Q: The target is Coat F from Bacillaceae: MAQYSPVQPRTVVEDFNDREMATAYLLTLKRAGREYAYSAMEAANPELRSFHQTAFMISCAHAYDMWQYMVKKGIIH

The starting minibinder is: MEERKDLRELLEKELKDMEELVETARKIRKRFKSTDPKDKDDKKEEAQLEYIIKILEEEGTFFVKAWERR

Predicted complex (target, then binder):
Amino acid sequence: MAQYSPVQPRTVVEDFNDREMATAYLLTLKRAGREYAYSAMEAANPELRSFHQTAFMISCAHAYDMWQYMVKKGIIH
Amino acid sequence: MEERKDLRELLEKELKDMEELVETARKIRKRFKSTDPKDKDDKKEEAQLEYIIKILEEEGTFFVKAWERR
């Protein structure tokens, strides 16, 4: 109920174009990145902290690369 | 020339990086199991690692399947 969206249901659009795939992936990277960053800040074990930090940094790099792709293709500005 | 080809290469690279993260996390989990599970801090950190592994696995699996769908 809290996730109302006035947009078209995505399940009706079965032929994902590159714009839709890139947009969904970027959103997923940002959501996952929040979890990695939070985990890094909570970890006391140095190895676990380092791992979570690495996952966050890679997620950031992935999001930036995807954003650059979308800008280059005119999907966003 | 095809936008699909360019996106495919980017996604394949990024999903490969995520798979390596999952493998690294699984190796850490294996070593972490030697920790006393009654220690509240260790138990919390193990659960948090399991949660992160699940996120990494679900994210990778979803987009691999979505991309490979006919």

A: All structures and binding effects here are a model's predictions, not measurements.

Q: Glutamate in place of the binder's Gln48 and leucine in place of Tyr51: keep or toss?

A: Toss; predicted binding worsens. On the second helix, Gln48 hydrogen-bonds to the target's Ser39 and Tyr51 rests against its Glu35. Both replacements only graze the target, and the new carboxylate may be unwelcome near its Glu42.

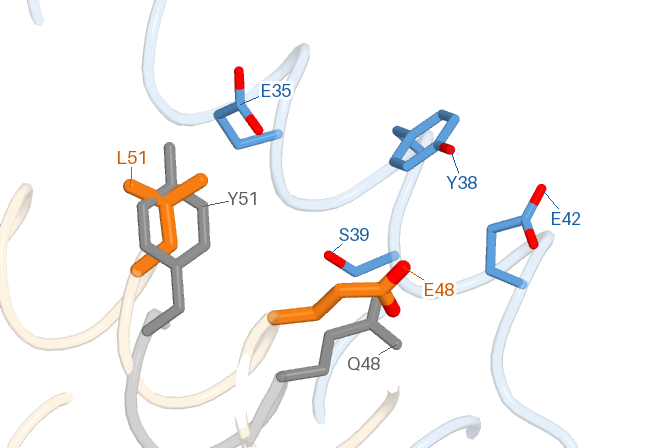
Glutamate at 48 and leucine at 51 near the target's Glu35, Ser39 and Glu42, with old side chains gray, new ones orange and target residues blue. Each close-up shows one of several predicted models, with close polar atoms joined by dashes; a bond that most other predictions lack is treated as absent in the text.

Q: With arginine in place of Glu3, glutamate in place of Asp17, lysine in place of Ala25 and leucine in place of Ile52, should we expect improvement?

A: No, expect a steep decline. Arg3 gains a salt bridge to the target's Asp15, Lys25 hydrogen-bonds to its His52, and Glu17 still bonds to its His62. But the binder shifts, and position 52 loses the target's Glu35, Tyr36, Ser39 and His52. The new polar links apparently cannot compensate.

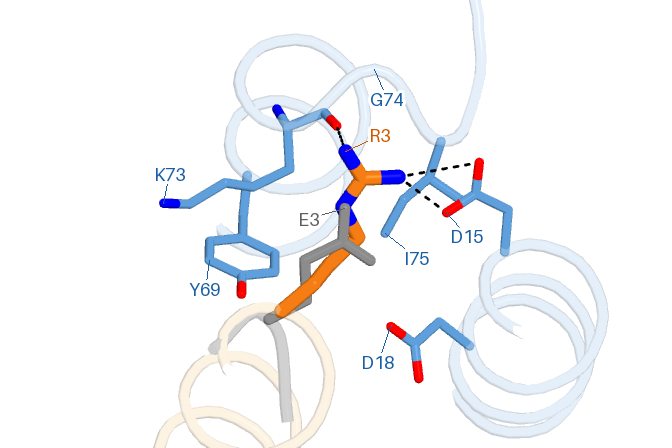
Arginine at 3 near the target's Asp15, Asp18, Tyr69 and Lys73.

Q: Do methionine in place of Leu15, isoleucine in place of Met18, leucine in place of Phe32 and glutamine in place of Glu59 leave binding intact?

A: Yes, essentially untouched in the prediction, and the starting sequence remains the working design. Gln59 adds a hydrogen bond to the target's Thr28, while positions 15 and 18 retreat from its Tyr25 and position 32 from its Leu48. Gains and losses may cancel.

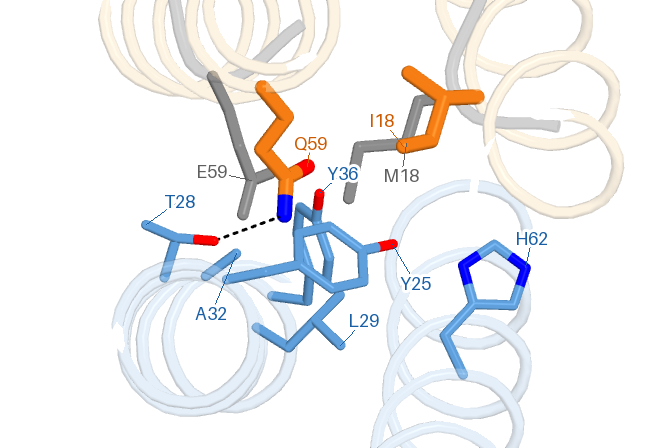
Glutamine at 59 and isoleucine at 18 near the target's Tyr25, Thr28 and His62.

Q: Does binding get worse or better with valine in place of both Asp6 and Thr24?

A: Most likely neither, so neither is retained. Val6 settles against the target's Tyr69, which aspartate only brushed. Val24, shaped much like threonine, keeps the contact with its Phe51.

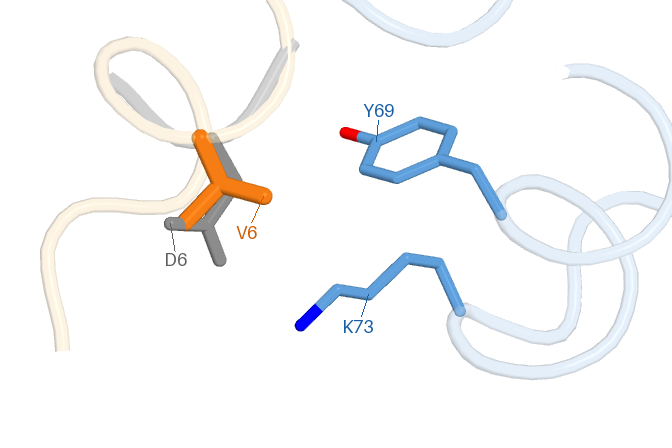
Valine at 6 near the target's Tyr69 and Lys73.

Q: How do arginine in place of both Gln48 and Ile52, and valine in place of Arg69, change affinity?

A: They probably lower it, and are dropped. Arg52 pairs with the target's Glu35 but loses its Ser39 and His52, while Arg48 forfeits the Ser39 hydrogen bond. Position 69 had little contact to lose. A salt bridge may be poor payment for isoleucine's fit.

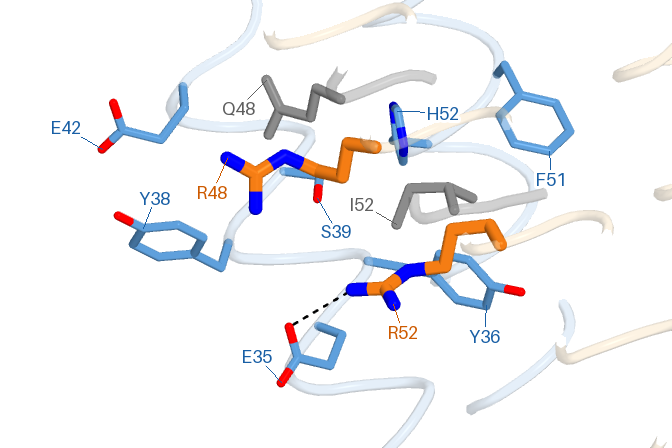
Arginines at 48 and 52 near the target's Glu35, Tyr36, Ser39 and His52.

Q: Isoleucine in place of both Leu11 and Leu21, and threonine in place of Ile28: keep or toss?

A: Toss; modelled binding weakens. On the first helix, Ile11 adds the target's Met66, but Ile21 loses its Ala55, and the smaller, polar Thr28 loses its Leu48 and Phe51. Leaving that hydrophobic patch less covered plausibly hurts.

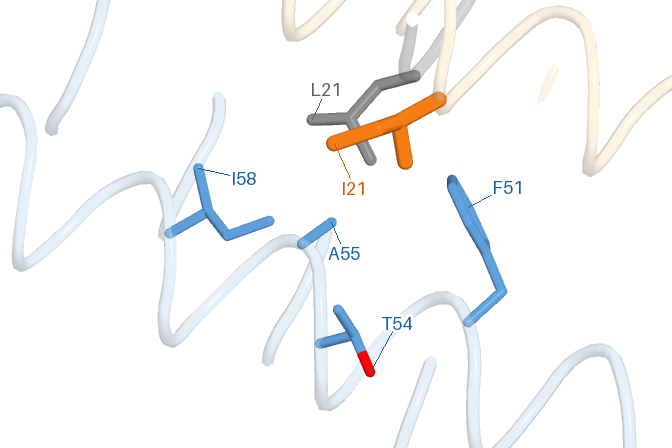
Isoleucine at 21 near the target's Phe51, Ala55 and Ile58.

Q: If we introduce leucine in place of Glu46 and isoleucine in place of Ala66, should the binder improve?

A: Yes, improvement is expected, and this becomes the working design. Alanine scarcely reaches the target's Met21, whereas isoleucine packs against it, a natural hydrophobic pairing. Position 46 makes no lasting contact either way, though an indirect contribution remains possible.

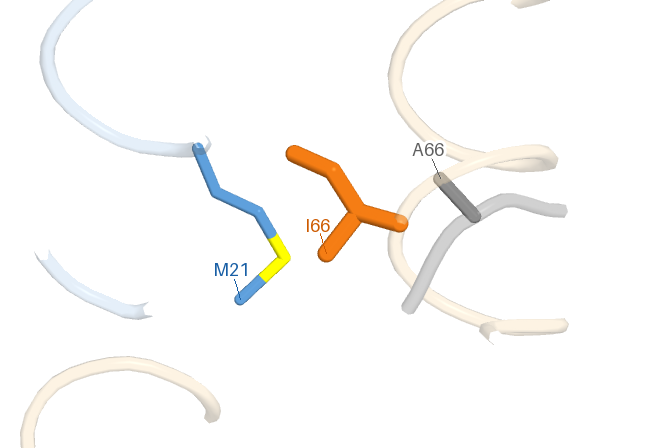
Isoleucine at 66 beside the target's Met21.

Q: Do serine in place of Met18, valine in place of Leu49 and tyrosine in place of Phe63 leave binding intact?

A: No, predicted binding suffers badly, so they go. Ser18 nearly lets go of the target's His62, and Val49 keeps its Leu48 but loses Phe51. Tyr63 still meets its Tyr25. The two shortened side chains may leave gaps.

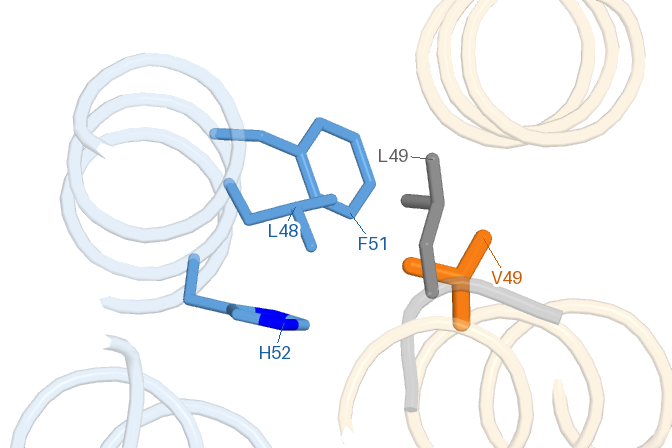
Valine at 49 near the target's Leu48, Phe51 and His52.

Q: Is binding worse or better with methionine in place of Phe32 and valine in place of Leu49?

A: Worse, most likely; both are discarded. Phe32 covers the target's Asn45 and Leu48, while methionine holds neither. Valine again misses the target's Phe51, suggesting leucine's reach matters, although it is never changed alone.

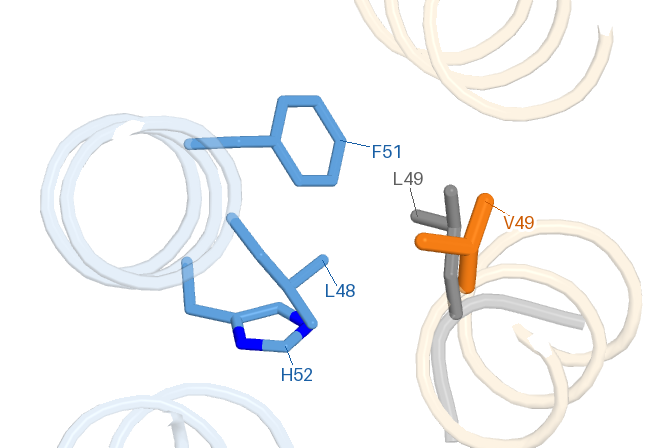
Valine at 49 with the target's Leu48, Phe51 and His52.

Q: How do aspartate in place of Glu45, methionine in place of Leu56 and leucine in place of Arg70 change affinity?

A: They probably raise it, and all join the working design. The shorter Asp45 preserves hydrogen bonds to the backbone of the target's Ala44 and Asn45. Met56 keeps its Tyr36 and Phe51, and Leu70 makes no stable contact. Nearby, the binder's Asp41 gains the target's Ala44, but contacts don't clearly explain the improvement.

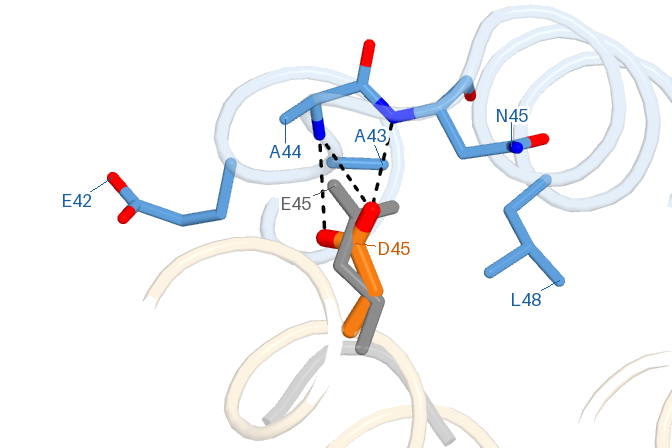
Aspartate at 45 beside the target's Ala43, Ala44, Asn45 and Leu48.

Q: Isoleucine in place of Leu11, lysine in place of Asp17, leucine in place of Ile52 and histidine in place of Arg69: keep or toss?

A: Toss; computed binding declines. Ile11 and, this time, Leu52 keep their predecessors' partners, and His69 gains the target's Met21. Lys17, however, loses aspartate's hydrogen bond to the target's His62, a plausible cause.

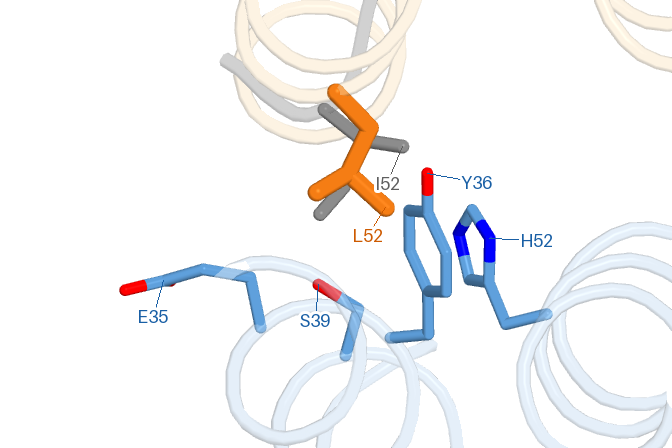
Leucine at 52 among the target's Glu35, Tyr36, Ser39 and His52.

Q: With phenylalanine in place of Leu10 and tyrosine in place of Phe32, should we expect improvement?

A: No, expect a decline, so the working design stands. Position 10 still touches the target's Asp65 and Met66, and position 32 its Asn45 and Leu48. Contacts slip elsewhere, including the binder's Leu7 on the target's Met21, so the extra bulk may disturb the fit.

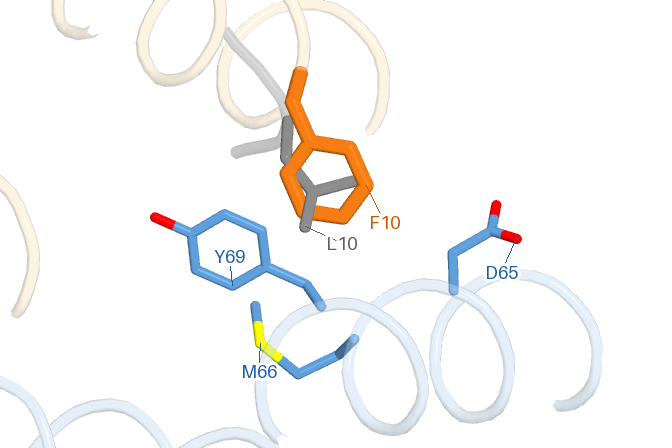
Phenylalanine at 10 near the target's Asp65, Met66 and Tyr69.

Q: Do tryptophan in place of Glu3 and leucine in place of Asp45 leave binding intact?

A: No, they sharply impair predicted binding and are dropped. Trp3 gains contacts with the target's Asp18, Tyr69 and Lys73. But leucine's side chain cannot hydrogen-bond, and the links to the target's loop backbone at Ala44 and Asn45 vanish, probably the costlier effect.

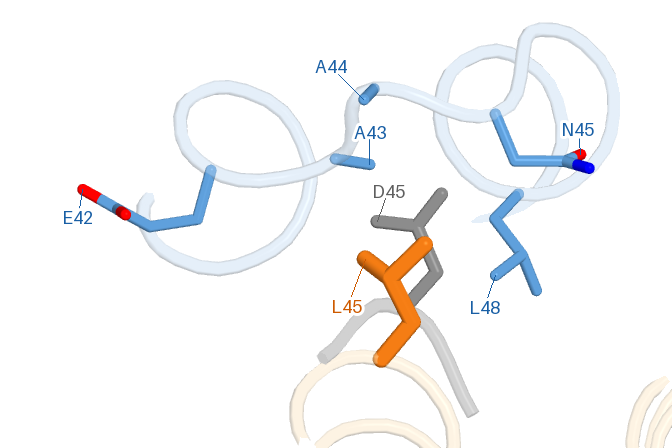
Leucine at 45 beside the target's Ala43, Ala44, Asn45 and Leu48.

Q: Is binding worse or better with phenylalanine in place of Leu7, glycine in place of Ala25, tyrosine in place of Ile28 and asparagine in place of Ile55?

A: Better, most likely, and all four enter the working design. Phe7 keeps the target's Met21, Met66 and Tyr69 and adds its Ala22 and Tyr25. Tyr28 retains its Glu47, Leu48 and Phe51. Gly25 eases off the target's Phe51, and Asn55 leaves its Ala32 and Tyr36. Fuller filling of the hydrophobic site by Phe7 could explain the gain, but no change is isolated.

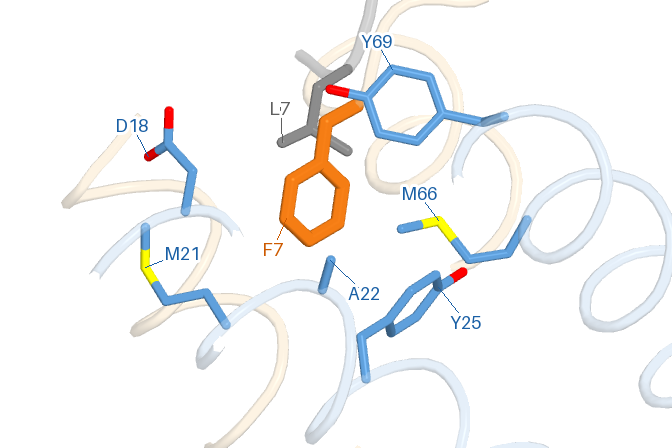
Phenylalanine at 7 among the target's Met21, Ala22, Tyr25, Met66 and Tyr69.

Q: How do aspartate in place of Glu3 and isoleucine in place of Gln48 change affinity?

A: They probably leave it unchanged, and are not adopted. Asp3 gains a salt bridge to the target's Lys73. Ile48 trades the hydrogen bond to its Ser39 for packing against Ser39 and Glu42, so that bond seems dispensable.

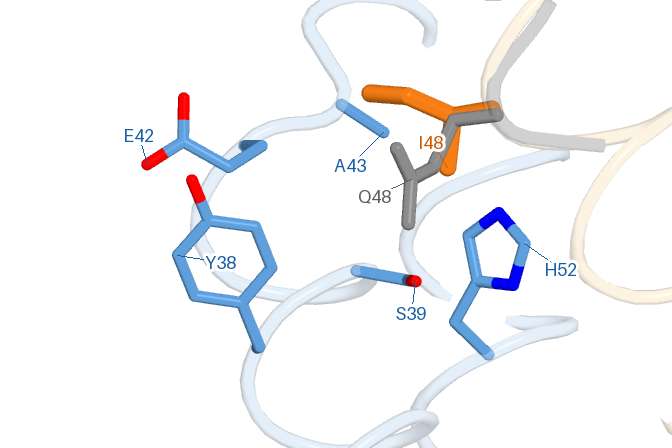
Isoleucine at 48 near the target's Ser39 and Glu42.

Q: Arginine in place of Leu10, isoleucine in place of Glu14, serine in place of Asp17 and leucine in place of Phe32: keep or toss?

A: Toss; predicted binding falls steeply. Arg10 forms a salt bridge with the target's Asp65 but abandons its Met66, and Leu32 loses its Asn45. Positions 14 and 17 both lose their hydrogen bonds to the target's His62, which may be especially costly.

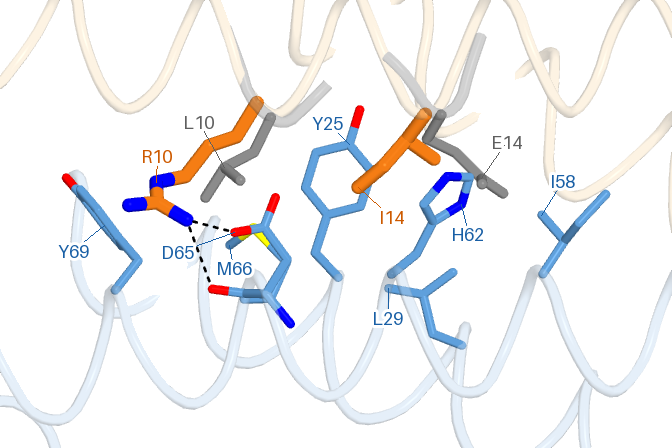
Arginine at 10 and isoleucine at 14 near the target's Tyr25, His62, Asp65 and Met66.

Q: If we introduce glutamate in place of Asp6 and lysine in place of Arg8, should the binder improve?

A: No, expect no meaningful change; the working design stays. The longer Glu6 reaches the target's Tyr69 and pairs with its Lys72, while position 8 remains out of contact. A salt bridge at the edge, probably exposed to water, may add little.

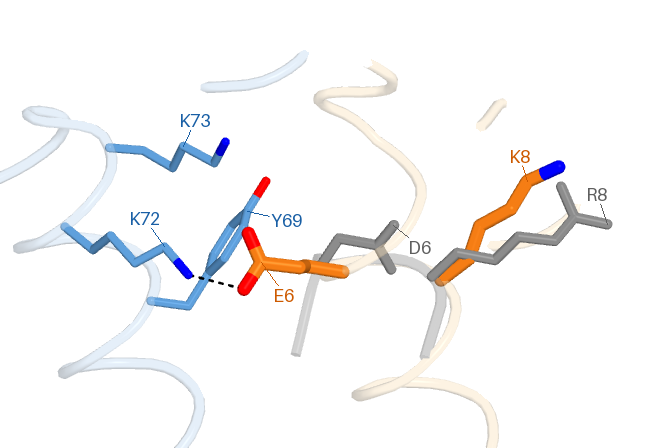
Glutamate at 6 and lysine at 8, with the target's Tyr69, Lys72 and Lys73.

Q: Which design comes out best?

A: The one from round fourteen, which also carries the changes from rounds seven and ten. It is predicted to bind far better than the start: MEERKDFRELLEKELKDMEELVETGRKYRKRFKSTDPKDKDDKKDLAQLEYIIKNMEEEGTFFVKIWERL

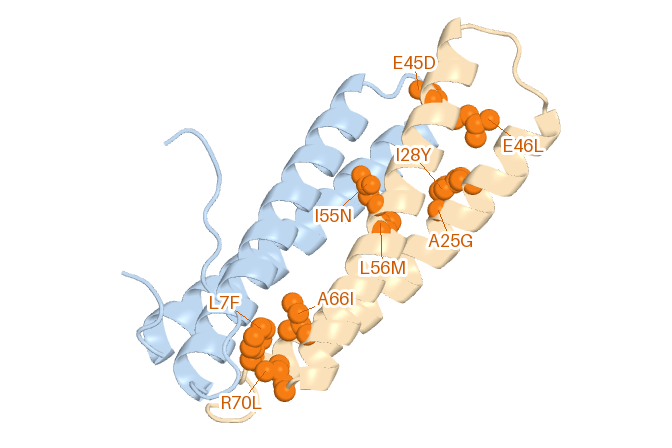
The final complex, with the target pale blue, the binder pale orange and side chains that differ from the start as orange spheres.

Q: What does this target want from a binder?

A: The predictions favor substantial hydrophobic side chains on both helices. The binder's Phe7, Leu10 and Ile66 cover the target's Met21, Tyr25, Met66 and Tyr69. Its Tyr28, Phe32, Leu49 and Met56 cover the patch around the target's Leu48 and Phe51, with Leu21 against the target's Ile58 and Ile52 against its Tyr36.

They also favor carboxylates at binder positions 14 and 17 for the target's His62, and at 45, where aspartate or glutamate bonds to the target's loop backbone.

They discourage removing those hydrogen bonds, shortening Leu49, or putting arginine at 10 or 52, and new salt bridges at the rim bring no evident gain. Since changes always come in groups, each single-position preference is an inference.